# A minibinder against a rosid RING-type E3 ubiquitin transferase

The starting design was a helical minibinder of 65 residues, lying against a mostly helical surface of a RING-type E3 ubiquitin transferase from rosids. All structures and binding outcomes here came from computer models of the complex, not from measurement.

Target sequence: MERQKVMERGEKADVSSSSNGGGEVDVVAEMMDVIEAVGLYVGYRRTQRKECLNLVRRLKLLLPLLEEIKEIGNYKSVSSEALKTSLVNLDKALLGAKKLLKKCSCGSKIYLAMESEAVMSSFHAVYDKLNQALDDLPYDELGISVEVKEQVSLLLL

Starting binder: QPYRFKDLSKEEIALLYDAFDELVRERFGDDADDLELTDEDLNNPEDIDRFIAMNADRIEDLRAQ

A model of the two together, with the target as the first chain:
Amino acid sequence: MERQKVMERGEKADVSSSSNGGGEVDVVAEMMDVIEAVGLYVGYRRTQRKECLNLVRRLKLLLPLLEEIKEIGNYKSVSSEALKTSLVNLDKALLGAKKLLKKCSCGSKIYLAMESEAVMSSFHAVYDKLNQALDDLPYDELGISVEVKEQVSLLLL
Amino acid sequence: QPYRFKDLSKEEIALLYDAFDELVRERFGDDADDLELTDEDLNNPEDIDRFIAMNADRIEDLRAQ
């Protein structure tokens, strides 16, 4: 008789619940995976290639920040409302960037031609959302290194 | 509502190819060279009906000849 033990009163299971606030670290790891995945896209259509490559380069510049946030989360229970909000917004911006980059890589030629203004507006919206989320991060509360804070400040310009 | 790709003649399909070239040249200039349509683009795109509708007047004119 195959019982789904999952509901058996905390018998074993998921004592890993001690990873309690680990959801933020998991979100950061997923964000890093998104950036790595979009870095592997090829074949951007020439009409948007420059914009796509610039966006990918900009996303890759976030990796040092995300690595520090993930590392800090592994050693400390840092969980503030500001951090949670900024990470959610950053995640949304990264997923929007992924969707946009995928559309420019293997999307409809007819769509890209007919909706060229909407595509450019999507690039601007992604930049705005990224910059807003990065600006709202609690760098001092997190203990982000001076080197990374300076790098991010240059990216926001 | 008008026209579906499957209902277009060879001449009407050629008109769509010309219209696409005009559109991409207008919007992208020299960068348009890798947006050339293939038969696959015309048979499977969710946007083909919209593109045909944008050119319905030219298709109607061709049919009236």

The binder's first and fourth helices gathered around the target's I110, A113 and M114. Its acidic second helix faced target R45, R46 and T47, while binder D41 and R50 formed salt bridges with target K109 and E115, respectively. Each round edited a binder residue or several in the baseline, the best design up to that point.

## Round 1: F51->W

F51, in the fourth helix, rested on target I110 and M114. Swapping in tryptophan tended to leave predicted binding alone. W51 touched the same residues, while binder L23 lost touch with M114, so the larger ring apparently added little. The baseline kept F51.

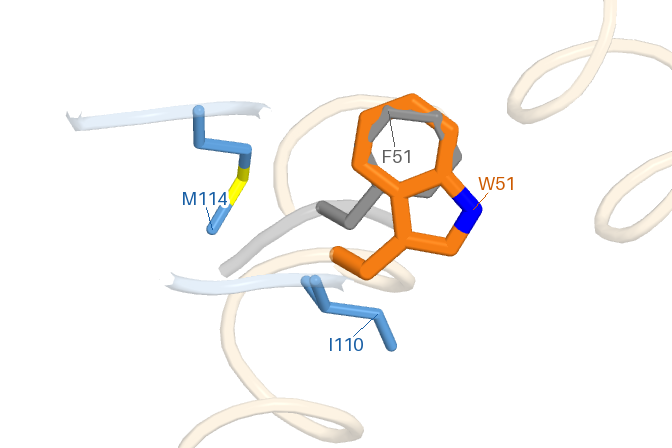
F51->W beside target I110 and M114, with the old side chain in gray, the new one in orange and target residues in blue. Each close-up shows one of several predicted models, with close polar atoms joined by dashes; the text goes by what most predictions agree on, which may be fewer bonds.

## Round 2: P45->V

P45, also in the fourth helix, had no lasting contact with the target. With valine there, computed affinity came back essentially flat. V45 found no partner either, and the edit was left behind.

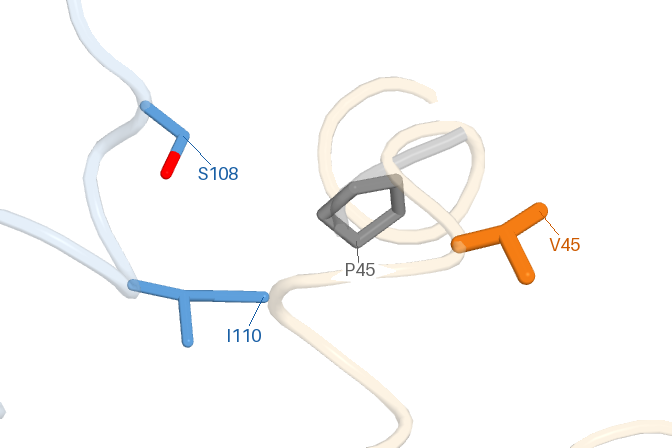
P45->V with target S108 and I110.

## Round 3: F20->Y

F20, in the first helix, lay against target K109, I110 and A113. Tyrosine was tried, and binding rose, according to the model. Y20 kept I110 and A113 but not K109, and binder R27 gained a hydrogen bond to target S116. Several packing contacts disappeared elsewhere, so the gain had no clean explanation. Y20 entered the baseline.

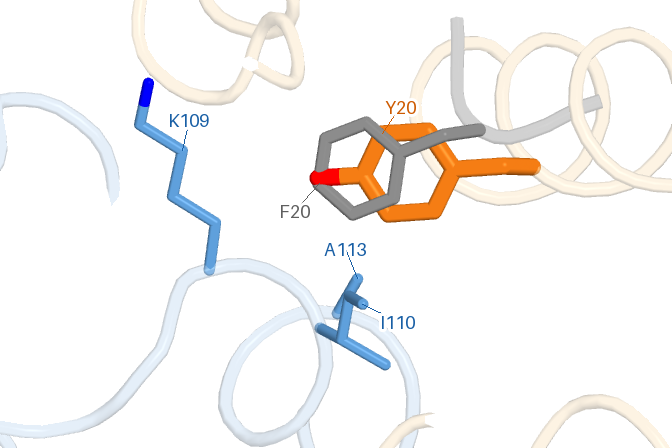
F20->Y with target K109, I110 and A113.

## Round 4: L35->W

L35, in the second helix, touched target T47 and K109. Tryptophan here greatly improved predicted binding.

W35 gave up T47 but reached across target R45, Q48, K109, L112 and A113, and neighboring binder D34 gained a salt bridge with R45. An indole can cover both hydrophobic side chains and the aliphatic stems of arginine and lysine, so it probably filled a surface that leucine had only partly occupied. W35 was carried forward.

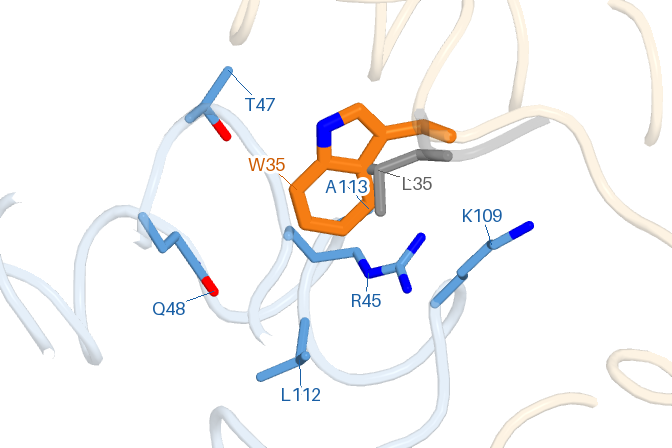
L35->W among target R45, T47, Q48, K109, L112 and A113.

## Round 5: Q1->E + D33->P + N44->A

Q1 had no regular partner, D33 in the second helix paired with target R46, and the loop residue N44 touched target S108. Computed affinity for the combination went down.

P33 and A44 only grazed those partners, and binder D31 also lost its salt bridge to R46. Losing the acidic grip on that arginine was a plausible cause, though the edits were not tested separately. None was kept.

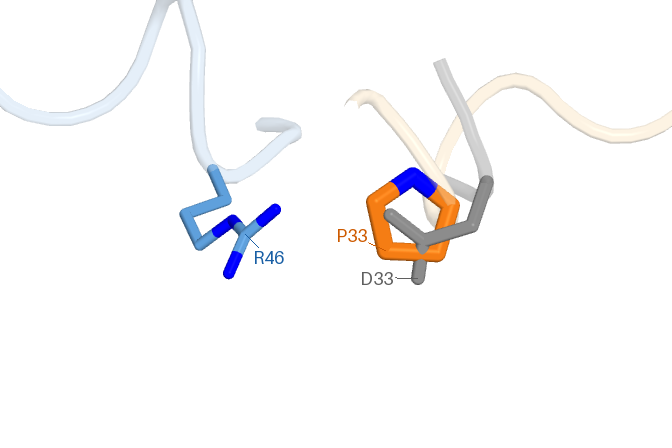
D33->P beside target R46.

## Round 6: R27->K + F28->L + D33->P

In the first helix, R27 hydrogen-bonded to target S116 and the A113 backbone and touched E117, while F28 lay on T47, A113 and S116. D33 paired with target R46. When all three were changed, modelled binding dropped sharply.

No reliable placement of the binder emerged. Losing an aromatic ring and a salt bridge together may have been too much, but no single edit could be blamed. The baseline stood.

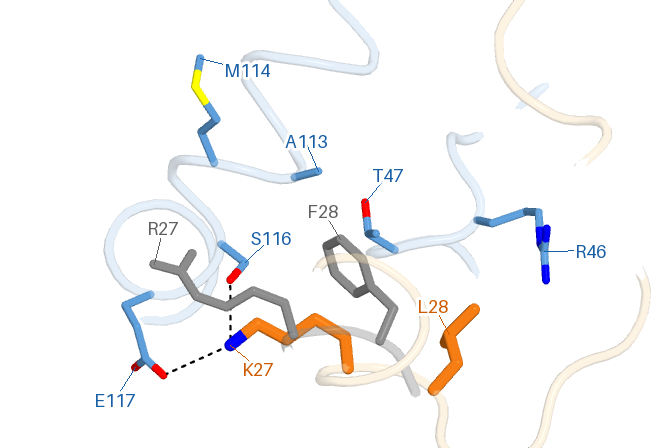
R27->K and F28->L near target R46, T47, A113, M114, S116 and E117.

## Round 7: P45->E

P45 still made no consistent contact with the target. Glutamate in its place left predicted binding about where it was. Like valine, E45 engaged nothing, suggesting that this position had little say in recognition. Proline stayed.

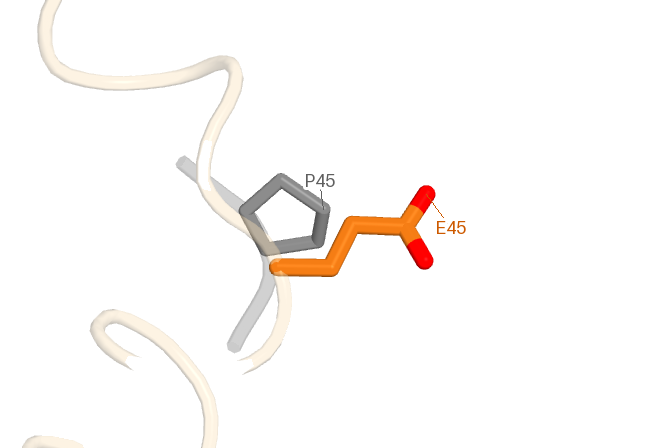
P45->E, with no target residue near enough to draw.

## Round 8: Y20->E

Y20 sat on target I110 and A113. With glutamate there, computed affinity fell steeply, and the model could not settle on a bound arrangement. Phenylalanine and tyrosine had both covered this nonpolar patch, whereas a carboxylate would likely cover less and pay to shed its water. The edit was rejected.

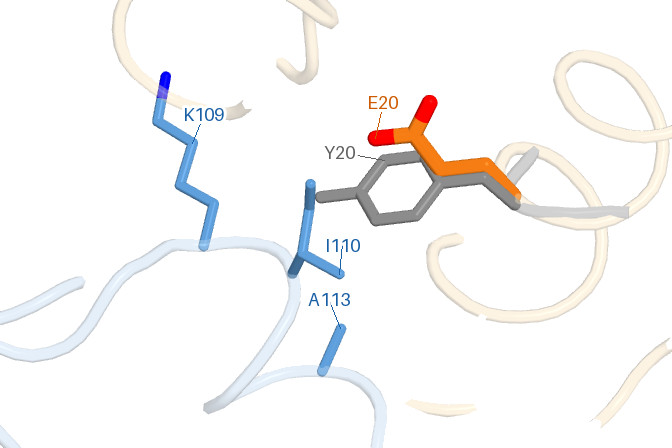
Y20->E, overlaid on the baseline's pose, with target K109, I110 and A113.

## Round 9: R50->P

R50, in the fourth helix, leaned on target M114 and formed a salt bridge with E115. Proline was tried, and the model had binding drop. P50 scarcely reached M114 and offered E115 no charge; it may also have distorted the helix, since binder D47 slipped off target I110. R50 was retained.

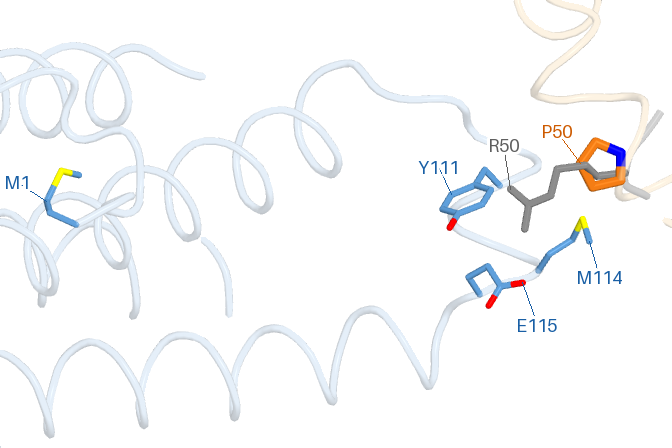
R50->P near target Y111, M114 and E115.

## Round 10: D47->F

Binder D47, in the fourth helix, hydrogen-bonded to target S108 and fitted against I110 and Y111. Phenylalanine made predicted binding much worse, leaving no trustworthy model of the complex. Despite the hydrophobic neighbors, a bulky ring that could not accept the hydrogen bond seemed a poor fit. The baseline was unchanged.

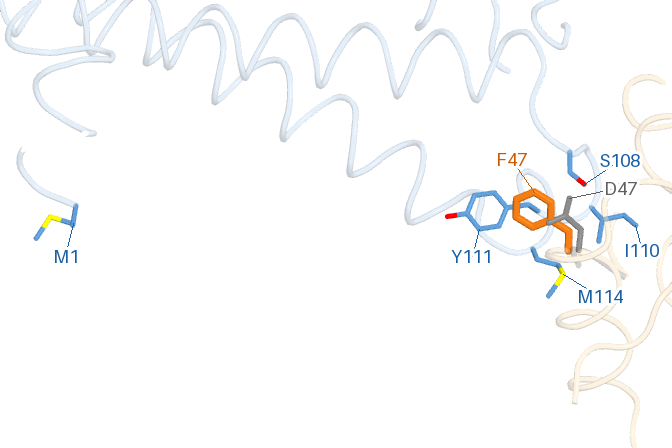
D47->F near target S108, I110, Y111 and M114.

## Round 11: W35->P

W35 spanned target R45, Q48, K109, L112 and A113. On substitution with proline, computed affinity went far down, and the binder's position became uncertain. Proline would remove that broad cover and could disrupt the second helix too. Tryptophan stayed.

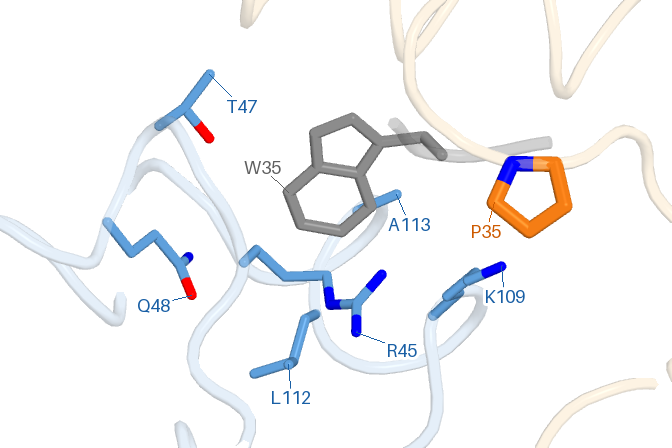
W35->P, overlaid on the baseline's pose, with target R45, Q48, K109, L112 and A113.

## Round 12: E46->I

Binder E46, in the fourth helix, had no persistent contact with the target. Isoleucine was tried, and modelled binding held roughly steady. I46 stayed out of the interface too, and was not adopted.

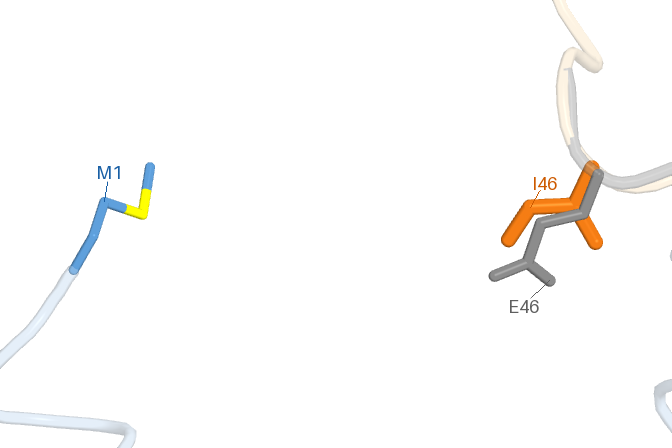
E46->I with target M1.

## Round 13: E46->F

The same unengaged glutamate was next changed to phenylalanine, which worsened predicted binding. F46 made no stable contact itself, but the interface shifted: binder D34 gained hydrogen bonds to target T47, while F28 lost T47 and A113, and R27 lost the A113 backbone. Why this ring should do that when isoleucine was tolerated remained unclear. E46 stayed.

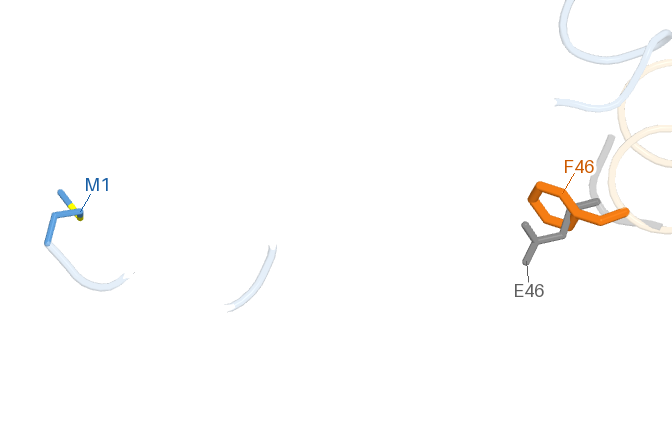
E46->F with target M1.

## Round 14: F28->Y + D34->N + F51->H

F28 covered target T47, A113 and S116, and F51 covered I110 and M114. D34 formed a salt bridge with target R45 and hydrogen-bonded to the R46 backbone. Computed affinity for the triple variant was far lower, with no dependable docking.

Both rings had become more polar and the acid had lost its charge. Any of these could have mattered, and all were discarded.

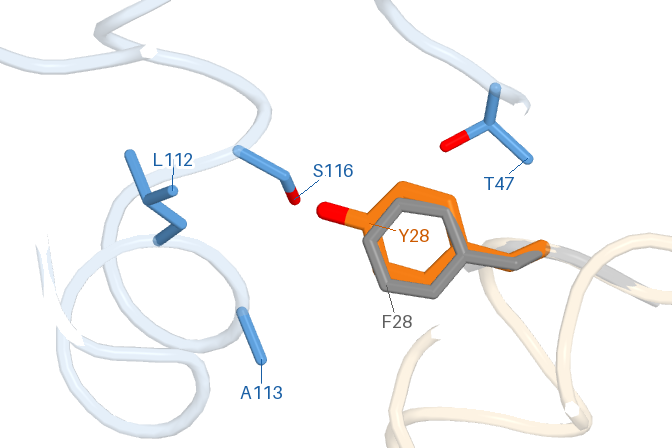
F28->Y, overlaid on the baseline's pose, with target T47, L112, A113 and S116.

## Round 15: D47->T

Binder D47 still engaged target S108, I110 and Y111. Threonine was tried, and binding dropped heavily in the model.

T47 of the binder preserved the hydrogen bond to S108 and the contact with Y111 but lost I110, and the salt bridge from binder D34 to target R45 disappeared. Taken with the phenylalanine result, this suggested that aspartate's shape or charge mattered beyond the hydrogen bond alone. D47 was kept.

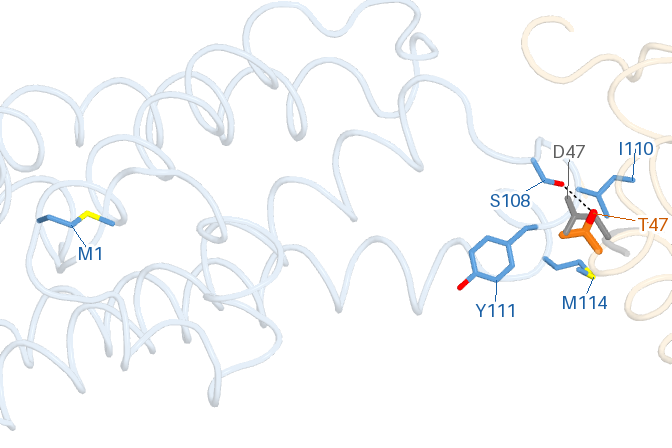
D47->T near target S108, I110, Y111 and M114.

## Round 16: Y20->F + R27->K + N44->H

Y20 lay on target I110 and A113, and N44 on S108. R27 bonded to target S116 and the A113 backbone and touched E117. Together, these edits improved predicted binding.

F20 regained K109, and H44 stayed on S108. K27 kept the arginine's hydrogen bonds and added one to the M114 backbone, along with a salt bridge to E117. Binder D41 also gained a hydrogen bond to the K109 backbone.

The lysine's network was an attractive explanation, but it was never isolated, and the same edit had been part of round 6's sharp predicted loss. Likewise, restoring F20 in company did not show that it beat tyrosine. All three edits joined the baseline.

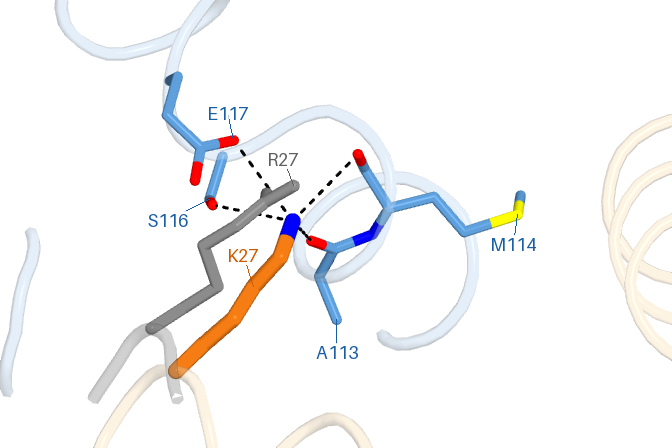
R27->K with target A113, M114, S116 and E117.

## Round 17: Q1->S + R4->E + D31->E

Q1 and R4, near the N-terminus, had no regular target partners, while D31 in the second helix paired with target R46 and touched T47. Computed affinity for this set went down.

E31 held neither contact, and binder K27 lost its hydrogen bonds to target A113, M114 and S116. The longer acid may have been out of register, although the terminal edits could also have contributed. None was kept.

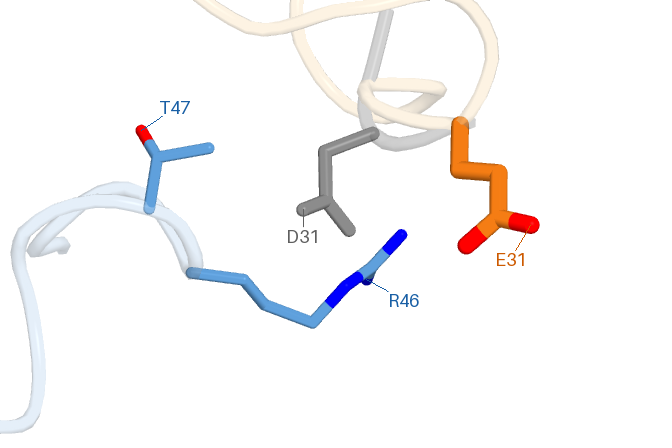
D31->E near target R46 and T47.

## What the target wants from a binder

The best design overall came from round 16 and was predicted to bind far better than the start, with a confidently modelled interface. Its net changes were R27->K + L35->W + N44->H.

Final binder: QPYRFKDLSKEEIALLYDAFDELVREKFGDDADDWELTDEDLNHPEDIDRFIAMNADRIEDLRAQ

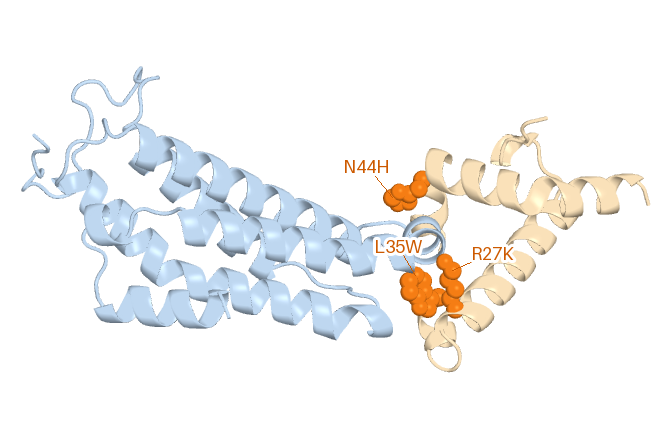
The final complex, with the target in pale blue, the binder in pale orange and side chains that differ from the start as orange spheres.

The predictions favored broad hydrophobic cover of the target's K109 to M114 stretch. The clearest gain came from tryptophan at binder position 35, bridging R45 to K109, L112 and A113. Position 20 suited either phenylalanine or tyrosine, and position 51 either phenylalanine or tryptophan. F28, L23, L37 and M54 completed that cover, though none was tested alone.

Around it, the models favored matched polar groups: binder D31, D33 and D34 facing target R45 and R46, D41 against K109, and R50 against E115. Position 27 worked with a basic side chain reaching S116, E117 and the nearby backbone, and position 47 preferred aspartate beside target S108.

The predictions argued against an acid at binder position 20, phenylalanine or threonine at 47, and proline at 35 or 50. Changes to the second helix's aspartates also looked unfavorable, though they were only seen in combinations. Binder positions 45 and 46 offered no predicted gain, and phenylalanine at 46 carried a cost even without a lasting contact of its own.